Designing a nanobody against the aspartate carbamoyltransferase regulatory chain

The starting design is a 123-residue nanobody that sits against strands and adjoining loops of its target, the aspartate carbamoyltransferase regulatory chain of Methanococcus maripaludis.

Target sequence: MKMELKVKPIENGTVIDHISGSKALKVYKILNIEEKLPMTIALNVPSKKGVMKDILKIEGLELTKEDVNKIALISPDATINIIKEGIVIKKFKVDLPKRIDGIIKCTNPNCITNKENIDGKFSIEQKNTLKIRCEYCEKFINSIIISK

Starting nanobody: QVQLQESGGGLVQAGGSLRLSCTTSGRTSKIVNMSWFRQAPGEEREFVGAINRNDRRKYYADSVKGRFTISRDNAKNTFYLQMNSLKTEDTAVYYCAALEANSQDDIFEEFYWGQGTQVTVSS

All structures and outcomes here come from computation, and none from experiment. Numbering is sequential along each chain and follows no antibody scheme.

The nanobody's N33 (CDR1), F47 (framework) and A50 (CDR2) surround target I87, while Y59 (CDR2) covers target K84, E85 and I89. In CDR3, L99, F108 and F111 gather around target V88, and I107 touches target V15, D17, I55 and K57. Salt bridges join binder R57 to target E11 and binder D106 to target K57. Each candidate is made from, and compared with, the best design so far, called the incumbent.

What does D106G, in CDR3, do to the starting design?

Prediction: The candidate ranks far lower and is set aside. Glycine cannot keep the salt bridge to target K57, and it may also loosen the loop. The nanobody can no longer be placed reliably, so either explanation is an inference.

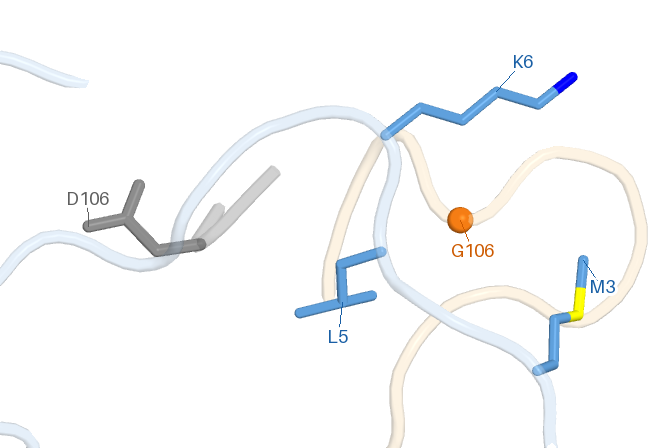
D106G near target M3, L5 and K6, with the old binder overlaid on the new pose, the old side chain gray, the new residue orange and target residues blue. Here and below, any dashes link polar atoms that lie close in one sampled model; the discussion ignores those that don't recur across predictions.

How does F108E, also in CDR3, fare?

Prediction: It is expected to reduce affinity and is not kept. Phenylalanine rests against target V88 and makes a backbone hydrogen bond to K91. Glutamate instead hydrogen-bonds to target D17, H18, S47 and K48, and the nanobody shifts. These polar contacts apparently do not make up for the ring's packing.

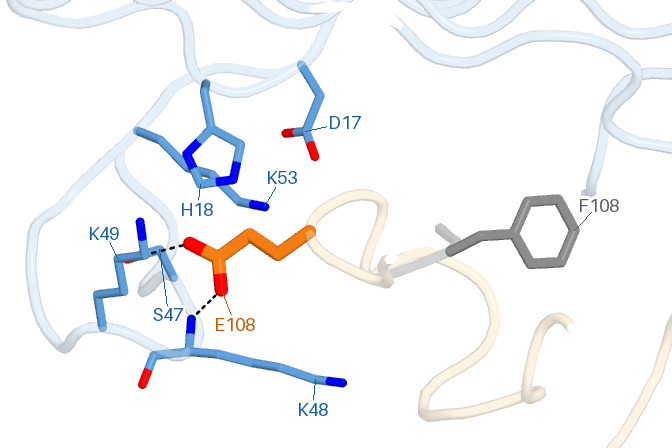
F108E with target D17, H18, S47 and K48, the old binder overlaid on the new pose.

What happens with R57L in CDR2?

Prediction: This is expected to be a far weaker binder, so the incumbent stays. Arginine pairs with target E11 and hydrogen-bonds to the backbone of E85. Leucine's side chain can do neither, which may explain why no dependable binding arrangement emerges.

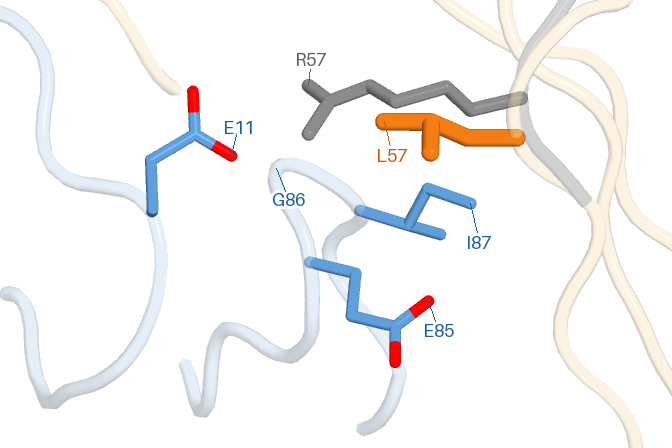
R57L with target E11, E85, G86 and I87.

And F111L, which exchanges one hydrophobic CDR3 residue for another?

Prediction: It ranks far lower and is dropped. Phenylalanine lies against target V88 and K91, whereas with leucine the nanobody's position is uncertain. Hydrophobicity alone seems insufficient, and the broad, flat ring may be what fits.

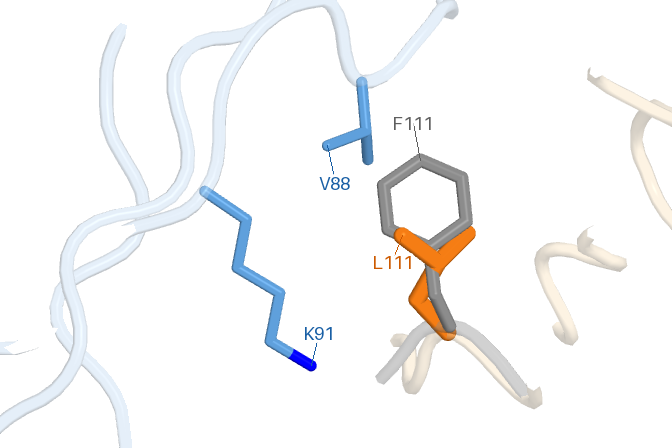
F111L with target V88 and K91, the old binder overlaid on the new pose.

What does adding a hydroxyl through F108Y do?

Prediction: The substitution is expected to enhance affinity, and this candidate becomes the incumbent. Tyrosine retains the contact with target V88 and the backbone bond to K91, and also reaches target V15, K57 and I83. Elsewhere, binder N102 and Q104 gain contacts while I107 loses some. Keeping the ring while extending its packing plausibly accounts for the gain.

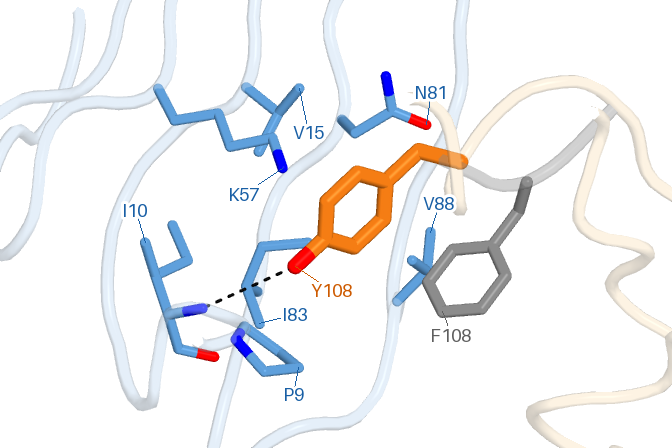
F108Y with target V15, K57, I83 and V88.

What follows when E109G removes a CDR3 side chain?

Prediction: Predicted affinity is about the same, and the incumbent stands. Glutamate contacts target H18 and K48 and forms a salt bridge with K53, but sits near the like-charged D17. Glycine has only a backbone hydrogen bond to target K91. The lost attraction and the relieved repulsion may roughly cancel.

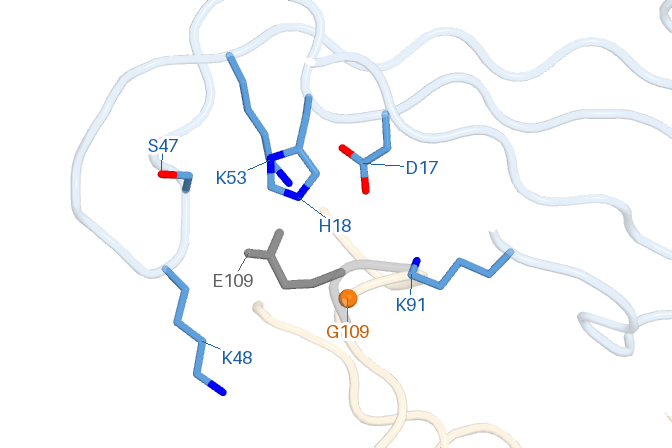
E109G with target D17, H18, K48, K53 and K91.

How does Q104T, in CDR3, compare?

Prediction: It ranks about level and is not carried forward. Glutamine lies along target M3, E4 and K6, bonding to the backbone of E4, while threonine bonds to the backbone of target P46. Binder D105 gains a salt bridge as E100 loses one, suggesting an even trade.

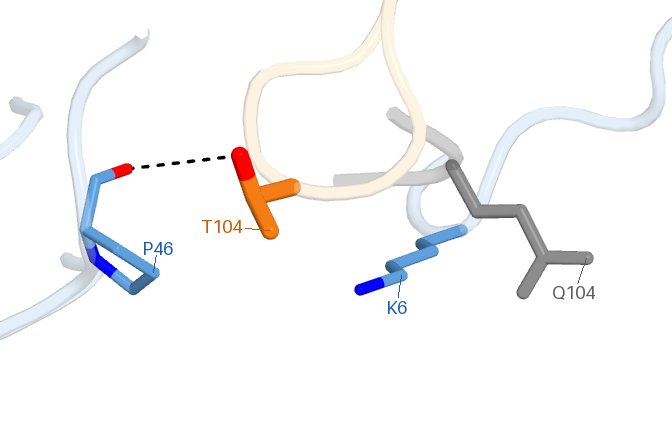
Q104T with target K6 and P46, the old binder overlaid on the new pose.

What about D105T, next along the loop?

Prediction: Little change in affinity is expected, so aspartate stays. It only grazes target K6, V7, I55 and K57, whereas threonine, in a shifted pose, meets target V45 and P46 and bonds to the latter's backbone. Contacts lost at binder E100 and N102 may offset this.

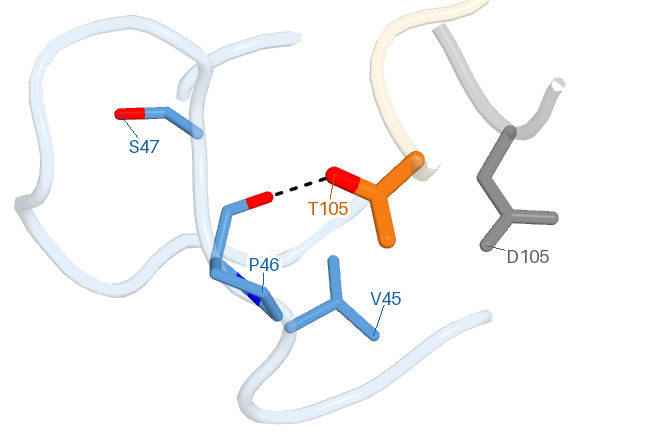
D105T with target V45, P46 and S47, the old binder overlaid on the new pose.

What do S103W, Q104R and E109D do together in CDR3?

Prediction: They are predicted to weaken binding, and none is kept. Serine only brushes target M3, while tryptophan reaches K2, E4 and P46. Arginine gives up glutamine's bond to target E4. Aspartate loses the salt bridge to target K53 yet remains near D17. The pose also moves, and no single substitution can be blamed.

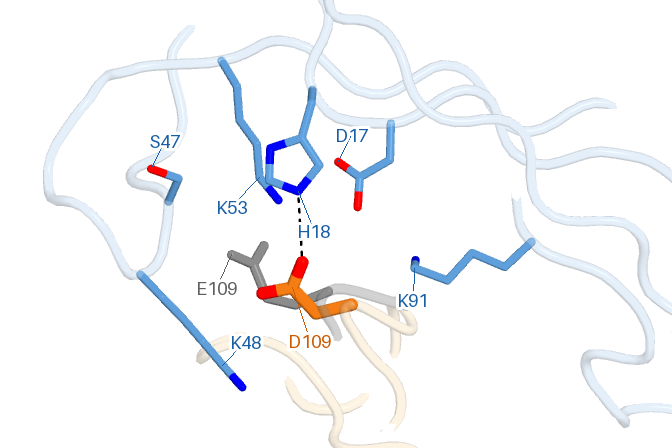
E109D with target D17, H18, K48, K53 and K91.

How does E109W fare by itself?

Prediction: The candidate ranks far lower and is discarded. Tryptophan cannot form glutamate's salt bridge to target K53, and the complex has no reliable geometry. Since glycine is tolerated here, excess bulk is a likelier cause than lost charge.

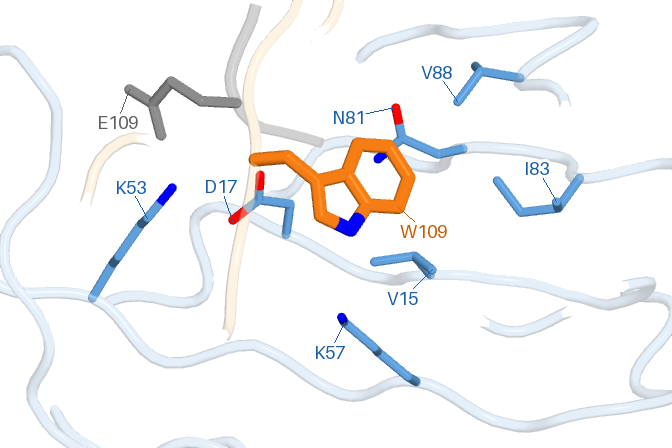
E109W with target V15, D17, K53, K57 and V88.

What comes of combining N33Q in CDR1, N54S in CDR2 and I107T in CDR3?

Prediction: Predicted affinity is slightly higher, and all three enter the incumbent. In a shifted pose, glutamine keeps asparagine's contact with target I87 and also reaches V88, hydrogen-bonding to its backbone. Position 54 loses its backbone bond to target K2. Where isoleucine touches target L5 and P9, threonine meets I55 and hydrogen-bonds to D17. The new hydrogen bonds may help, but the credit belongs to the set.

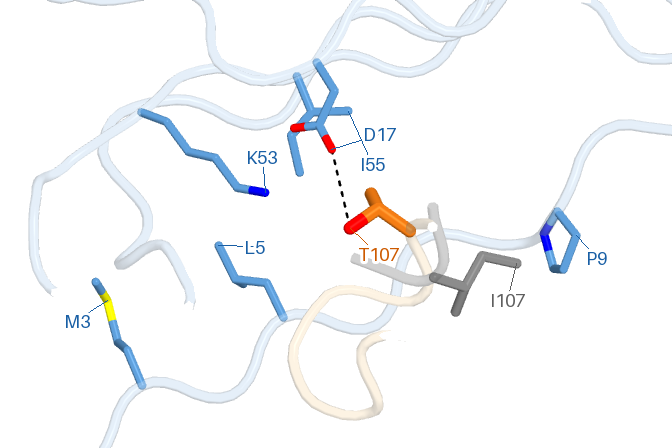
I107T with target L5, P9, D17 and I55.

What does D106M do in this setting?

Prediction: It ranks about the same and is not adopted. By now aspartate touches target P9 and holds target K57 through a backbone hydrogen bond, without the original salt bridge. Methionine lies against target V7, P9 and K57. Charge seems dispensable in this pose, so the glycine result may reflect flexibility or lost packing.

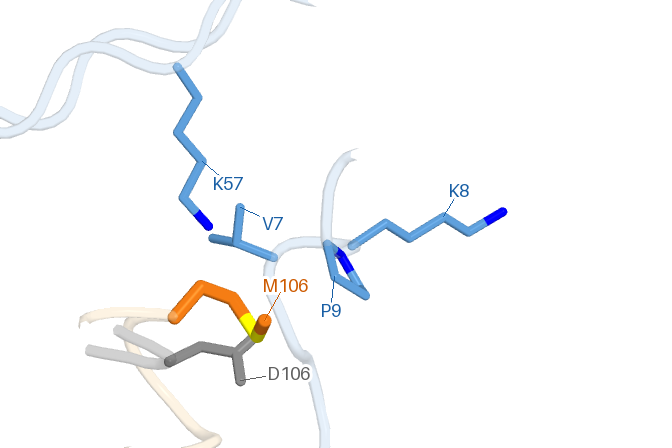
D106M with target V7, K8, P9 and K57.

What is the effect of placing a positive charge in CDR3 with S103K?

Prediction: This candidate is expected to be a stronger binder and becomes the incumbent. Serine scarcely reaches target K6, and lysine has no consistent partner on the target. The contacts do not explain the gain.

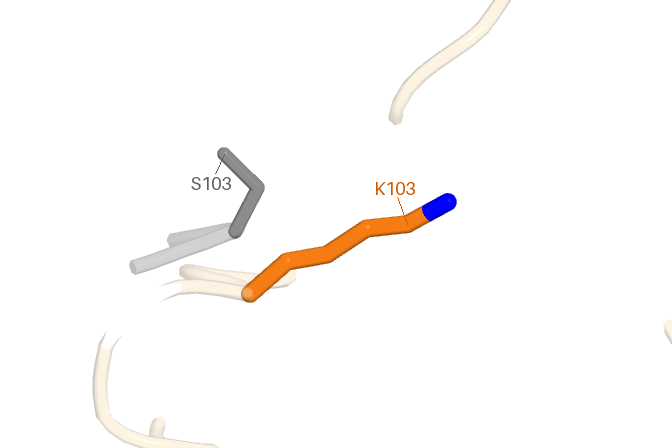
S103K, with no target residue near enough to be drawn.

And what does Q33I do in CDR1?

Prediction: Predicted affinity is lower, so glutamine remains. Isoleucine still touches target I87 but loses both the packing against V88 and the bond to its backbone. Binder T107 also loses its bond to target D17. A longer side chain with a polar tip appears to suit this position.

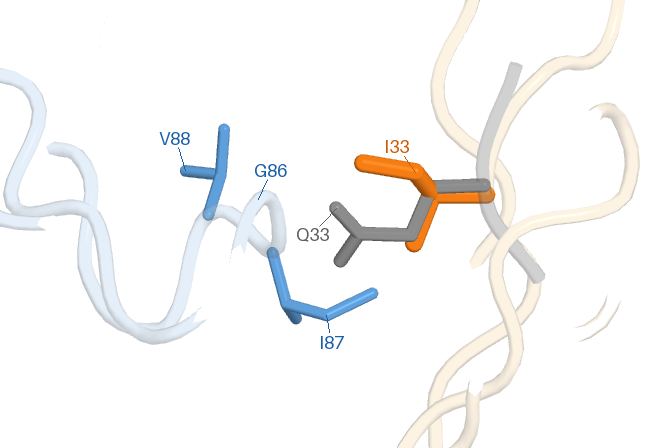
Q33I with target G86, I87 and V88.

The best design overall carries N33Q, N54S, S103K, I107T and F108Y. It ranks far higher than the start, and its interface is modelled with confidence.

Final nanobody: QVQLQESGGGLVQAGGSLRLSCTTSGRTSKIVQMSWFRQAPGEEREFVGAINRSDRRKYYADSVKGRFTISRDNAKNTFYLQMNSLKTEDTAVYYCAALEANKQDDTYEEFYWGQGTQVTVSS

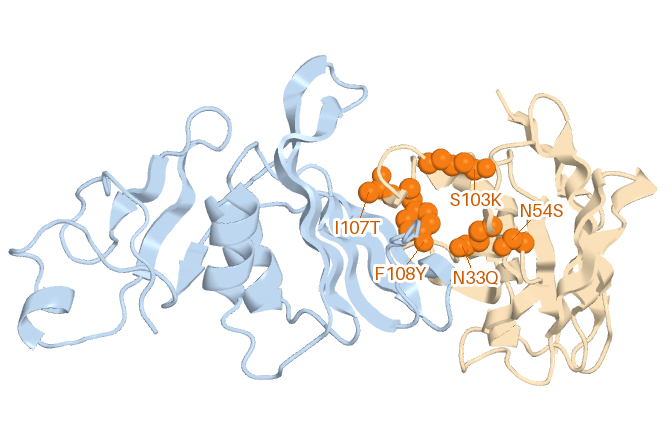
The final complex, with the target pale blue, the binder pale orange and side chains that differ from the start as orange spheres.

What, then, does this target want? The predictions favor covering its hydrophobic stretch of I87, V88 and I89 with binder F47, A50, Y59 and L99, together with aromatic rings at 108 and 111, preferably tyrosine at 108. Around that patch they favor polar partners: arginine at 57 for target E11, and glutamine at 33 for the backbone of target V88. Threonine at 107 pairs with target D17, though its separate worth is untested, and lysine at 103 is favored without an evident contact.

Binder positions 104, 105, 106 and 109 tolerate some change, without predicted benefit. The predictions argue against glycine at 106, tryptophan at 109, aliphatic replacements at 33 or 57, and giving up the ring at 108 or 111.